The target is an isochorismatase-like domain-containing protein from Lachnospiraceae: MKALLVIDMQENYLGKKAKSHYDAEGLIQNINRRIAECQENKELIIYIVNRFFYQRKAFRPQLAEGLTAASELLFEKQHADCFSNPDLVRFLEENSVDEVEVVGIDGQFCVGMSALGAVKHGLTAFYNSDCVGIKNKAGFQKMKDRLEKAKVVFI

The starting design is an 89-residue minibinder: QSSSLRRLARRLRSRLSSLRRRRGGGGGDADDFDYDEEAIAAAASNPRQREREEEELRYMFDVEDDEGEEAQVARAVIELLEEARREAQ

The site includes a target loop bearing F52, F53, Y54 and R56, along with target N12, Y13, H79, A80, F109, C110 and K135. The binder meets it with helices 2, 3 and 4 and neighboring loops. All structures and binding outcomes here come from computation rather than measurement. Residues belong to the binder unless identified as the target's.

## Variant 1

Q49, in helix 3, has no stable target contact. Is Q49->R likely to strengthen binding?

Prediction: No, probably neutral. The arginine only grazes target F53, apparently too little to matter. The starting design remains the running best.

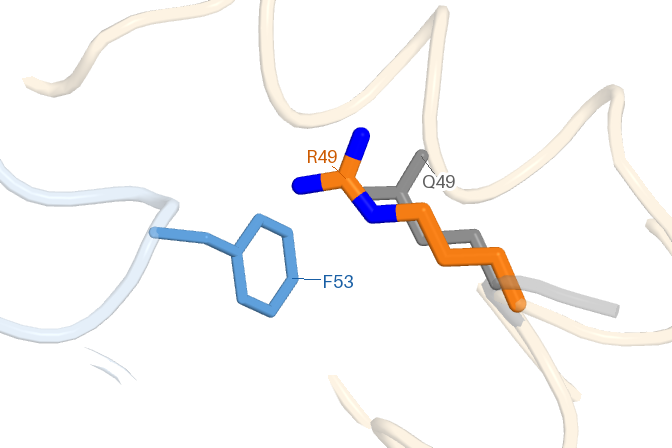
Q49->R beside target F53, with the old side chain gray, the new one orange and the target's residues blue. Here and below, any dashes link polar atoms that lie close in one sampled model; the text follows the consensus of the predictions, so the two can differ.

## Variant 2

M60, in helix 3, rests against target F52, F109 and C110, and its backbone hydrogen-bonds to target K135. Might the M60->F variant be expected to bind more poorly?

Prediction: No; it should bind better. F60 keeps those contacts and reaches target Y13, which E70 no longer lies against. Elsewhere, D34 gains packing and a salt bridge with target R56. A rigid ring probably fills this aromatic pocket better than flexible methionine. This becomes the running best.

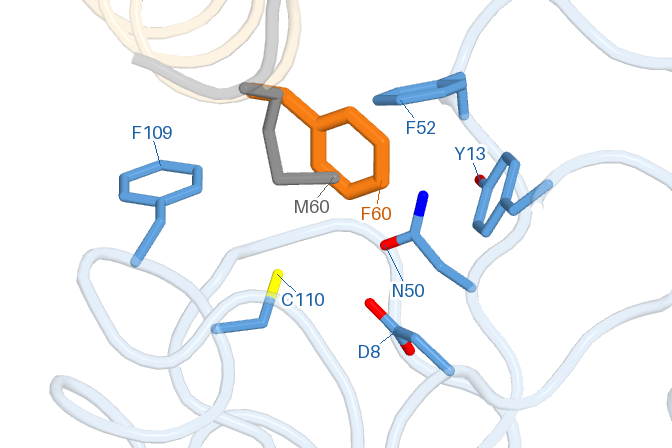
M60->F among target Y13, F52, F109 and C110.

## Variant 3

In the loops, G28 has no steady partner and F61 touches target F52. Is it true that G28->L with F61->H would leave binding unaffected?

Prediction: No, binding is expected to drop. L28 finds no partner, and H61 only brushes target F52. The smaller, more polar histidine probably covers that ring less well, though its effect is not isolated. Neither mutation is kept.

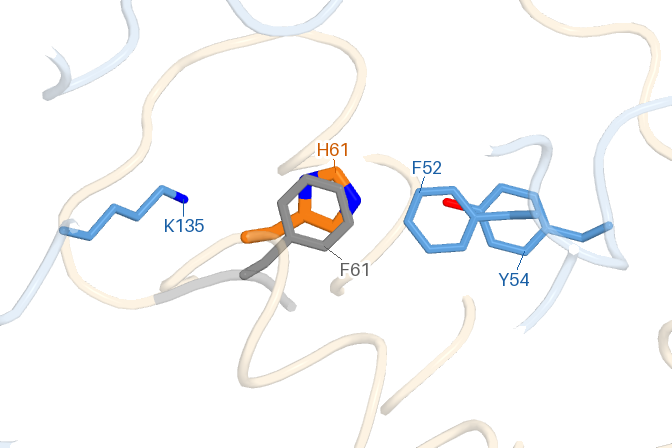
F61->H near target F52, Y54 and K135.

## Variant 4

Y59 leans on target F109, F60 fills the aromatic pocket, and loop residue D66 has a hydrogen bond to target H21 and a salt bridge to target K135. At a best estimate, do Y59->W, F60->N and D66->I together strengthen, weaken or preserve binding?

Prediction: They weaken it greatly, by this estimate. W59 still meets target F109, but N60 retains only target F52, I66 loses both partners, and D34 loses its salt bridge. Small, polar asparagine in a greasy pocket is a plausible cause, although the other mutations may contribute. All are discarded.

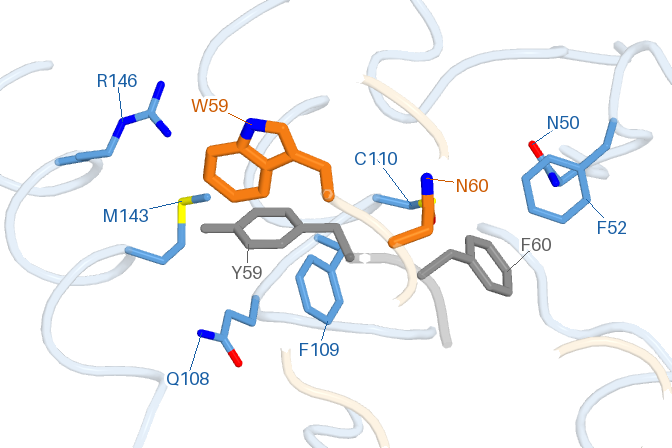
F60->N and Y59->W near target F52, F109 and C110.

## Variant 5

E56, in helix 3, lies against target H79 and F109 and hydrogen-bonds to target H79 and the backbone of target A80. D31 and L81 graze target F59 and F53, respectively. Are D31->P, E56->M and L81->A together harmful or helpful to the complex?

Prediction: Very harmful, as modelled. M56 touches target F52, A80, F109 and C110 but loses glutamate's hydrogen bonds, while P31 and A81 have no lasting contacts. R52 leaves target H79, and the D66 salt bridge breaks. Position 56 may need a polar group as well as bulk, though the mutations cannot be separated. The running best stands.

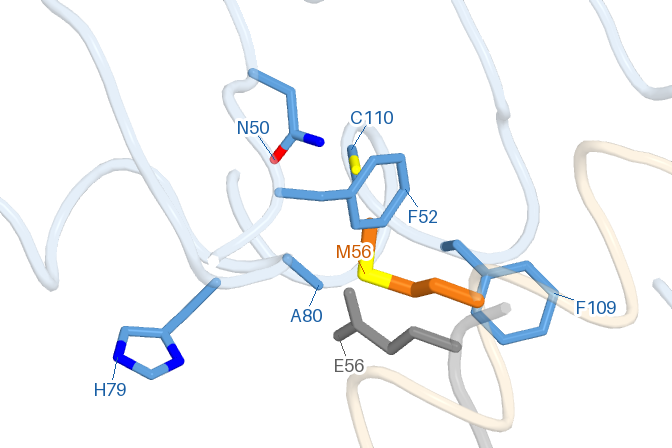
E56->M near target F52, H79, A80 and F109, with the old binder overlaid on the new pose.

## Variant 6

D34 holds target R56 through packing, a backbone hydrogen bond and a salt bridge. L57, in helix 3, touches target F52 and Y54, and the D65 backbone hydrogen-bonds to target H21. Are D34->E, L57->V and D65->N likely to strengthen binding?

Prediction: No, they probably weaken it. E34 stays against target R56 without the salt bridge, V57 no longer reaches target Y54, and N65 loses target H21. Side-chain length may matter at 34 and 57 even when the chemistry is conserved. None is kept.

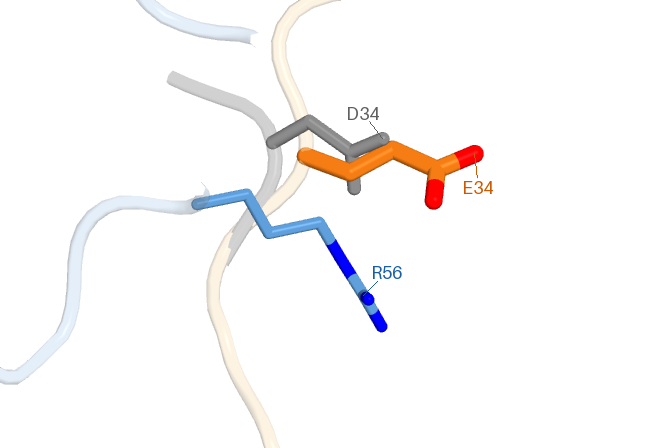
D34->E beside target R56.

## Variant 7

D31 skims target F59, A43 in helix 2 sits against target F53, and F60 occupies the aromatic pocket. Might a variant with D31->Q, A43->Y and F60->T be expected to bind more poorly?

Prediction: Yes, much poorer binding is expected. Q31 grazes target R56 and Y43 touches target F53 and H79, but T60 packs only against target Y13. The binder shifts, losing backbone hydrogen bonds to target Y54 and R56 and bringing R20 near the like-charged target R56. An underfilled pocket, extra bulk at 43 or both may be responsible. The variant is dropped.

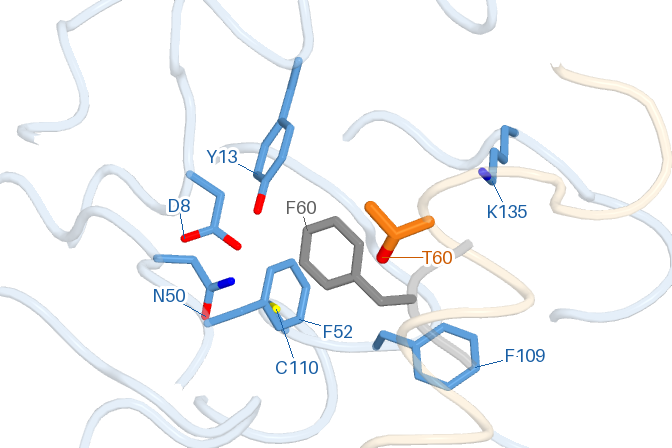
F60->T among target Y13, F52, F109 and K135.

## Variant 8

E53, Y59 and F61 rest against target F53, F109 and F52, respectively. Is it true that E53->M, Y59->I and F61->W would leave binding unaffected?

Prediction: No, computed binding falls. Each keeps its partner, while M53 adds target H79 and W61 adds target Y13. However, D34 loses its packing and salt bridge with target R56, and E56 its packing with target H79. The new contacts may come at the cost of better ones. The running best is unchanged.

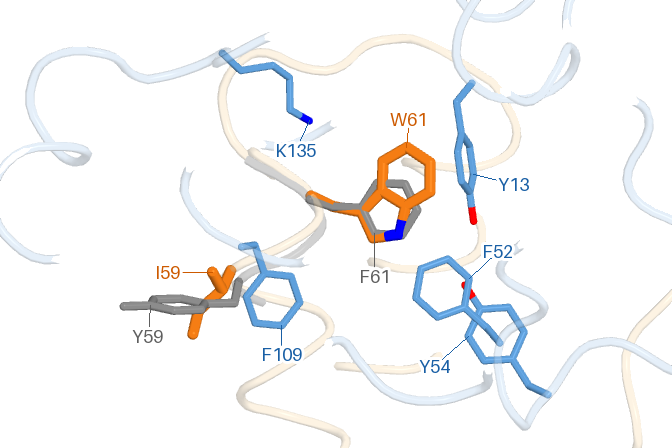
F61->W and Y59->I near target Y13, F52 and F109.

## Variant 9

In the loops, G28 lacks a partner and the D65 backbone hydrogen-bonds to target H21. Would you estimate that G28->E with D65->H strengthens, weakens or preserves binding?

Prediction: Preserves it, by this estimate. Neither new residue holds a contact, suggesting that the bond to target H21 is dispensable. Neither is carried forward.

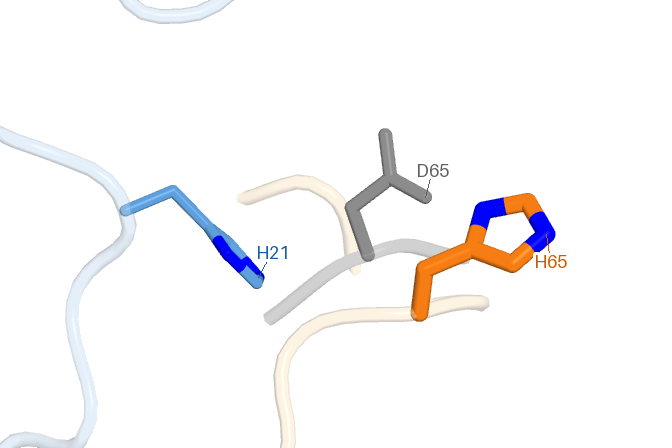
D65->H beside target H21.

## Variant 10

Loop residue G68 lightly touches target A18 and K19. Is G68->N harmful or helpful to the complex?

Prediction: Neither; it is modelled as roughly neutral. N68 grazes target A18. Y59 gains a hydrogen bond to the backbone of target Q108, while D66 loses its salt bridge. These changes may be minor or may cancel. The running best stays.

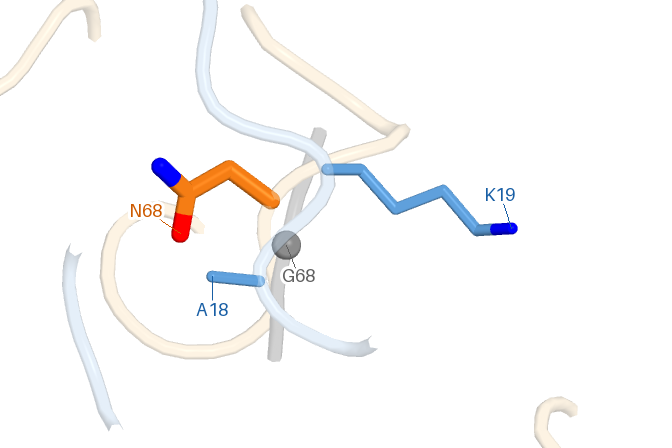
G68->N beside target A18 and K19.

## Variant 11

E56 contacts target H79, A80 and F109, while E69, in helix 4, has no steady partner. Is E56->Y with E69->P likely to strengthen binding?

Prediction: Yes, likely. Y56 nestles among target N50, F52, Q78, H79, A80 and F109, hydrogen-bonding to target N50, K77 and the H79 backbone. P69 meets target A18, and R52 and E53 gain hydrogen bonds to target H79. Unlike methionine, tyrosine combines a broad ring with a polar tip, which may explain the gain, though proline could contribute. Both join the running best.

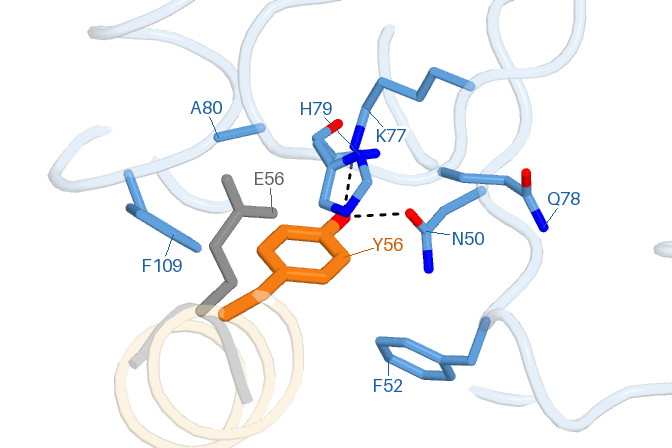
E56->Y among target N50, F52, K77, H79 and F109.

## Variant 12

Neither R23, in helix 1, nor loop residue D29 consistently touches the target. Might R23->L with D29->Q be expected to give poorer binding?

Prediction: No; binding should be similar. Y56 adds contact with target C110, but both new residues stay off the interface, probably explaining the tolerance. This variant is not adopted.

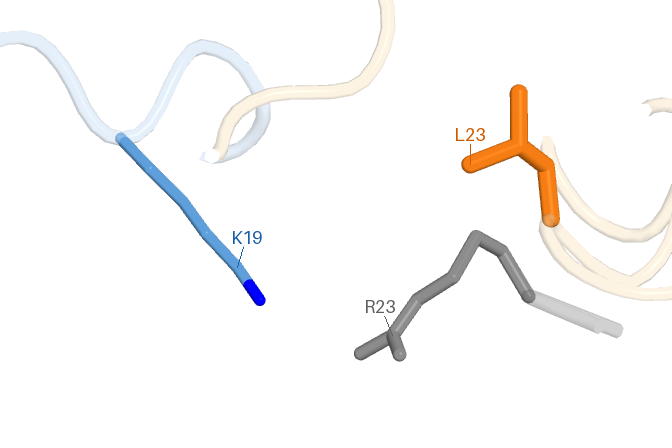
R23->L shown with target K19.

## Variant 13

Loop residue Y35 lies against target Y54, and its backbone hydrogen-bonds to target R56. D29 and E64 have no stable contacts. Is it true that D29->Q, Y35->V and E64->H would leave binding unaffected?

Prediction: No, binding is predicted to rise. V35 preserves both interactions, so a ring seems unnecessary there, and Q29 remains free. H64 meets target Y22 and V63 meets target D106, while P69 leaves target A18 and D34 loses a backbone hydrogen bond. The new packing may help, but no mutation can be credited alone. All three enter the running best.

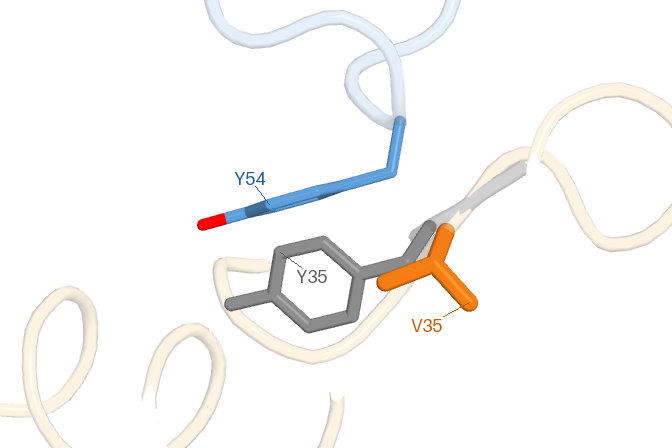
Y35->V beside target Y54.

## Variant 14

R23 now lies near the like-charged target K19, Y59 rests on target F109, and G68 skims target K17 and A18. At a best estimate, do R23->L, Y59->G and G68->N strengthen, weaken or preserve binding?

Prediction: They strengthen it, by this estimate. L23 has no stable contact, while G59 and N68 only brush target F109 and A18, respectively. A39 gains contact with target F53, Y56 with target C110, and the F60 backbone with target K135. The recent V63 and H64 contacts disappear, as does the D66 salt bridge. Less charge repulsion or a closer seating of helix 3 may help, but the contacts do not settle the cause. This becomes the running best.

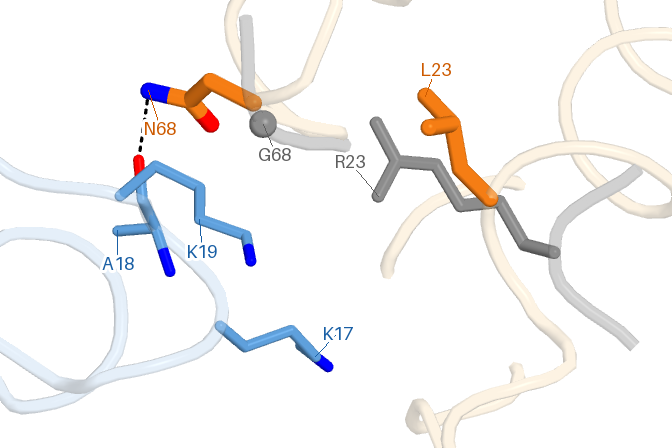
G68->N and R23->L with target K17, A18 and K19.

## Variant 15

A43 touches target F53, F61 touches target F52, and F60 sits among target Y13, N50, F52, F109 and C110. Are A43->G, F60->M and F61->W together harmful or helpful to the complex?

Prediction: Harmful, as computed. M60 loses target N50 and C110 and the bond to target K135. G43 scarcely reaches target F53, and A39 leaves it. W61 adds target Y13 and the D66 salt bridge returns, apparently without making up for the thinner packing. None is kept.

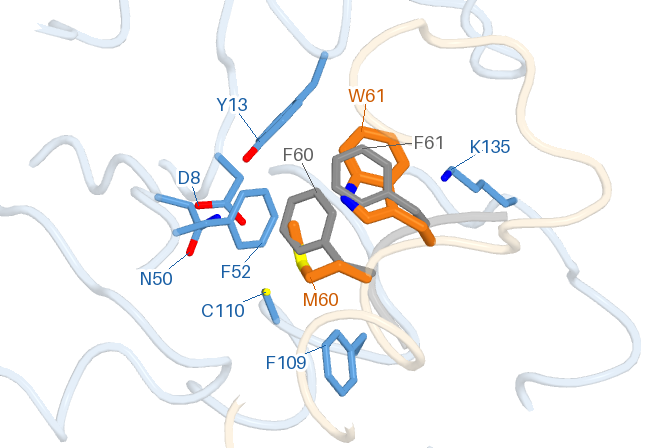
F60->M and F61->W among target Y13, N50, F52, F109 and C110.

## The overall best

Variant 14 is the overall best, with this sequence: QSSSLRRLARRLRSRLSSLRRRLGGGGGQADDFDVDEEAIAAAASNPRQREREEEYLRGFFDVHDDENPEAQVARAVIELLEEARREAQ

It carries R23->L, D29->Q, Y35->V, E56->Y, Y59->G, M60->F, E64->H, G68->N and E69->P. It is predicted to bind far better than the start, with a confidently modelled interface.

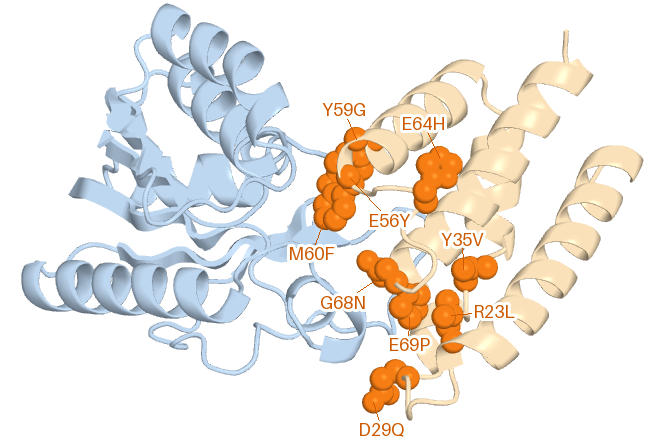
The final complex, with the target pale blue, the binder pale orange and side chains that differ from the start as orange spheres.

## What this target wants

The predictions favor two aromatic anchors on helix 3. Phenylalanine at 60, supported by a single-mutation comparison, fills the pocket of target Y13, F52, F109 and C110. Tyrosine at 56 adds packing and hydrogen bonds around target N50, K77 and H79.

Around them, the favored designs cover target F52, F53 and Y54 with nonpolar side chains: V35, A39, I40, A43, L57, F61, V73 and V77. Polar contacts line the edge, pairing D34 with target R56, R52 and E53 with target H79, and E70 with target N12. Rings at 35 and 59 and the D66 salt bridge appear dispensable.

The predictions argue against small polar residues at 60, methionine at 56, valine at 57, glutamate at 34, histidine or tryptophan at 61, and tyrosine or glycine at 43, although each of these warnings rests on variants with several mutations.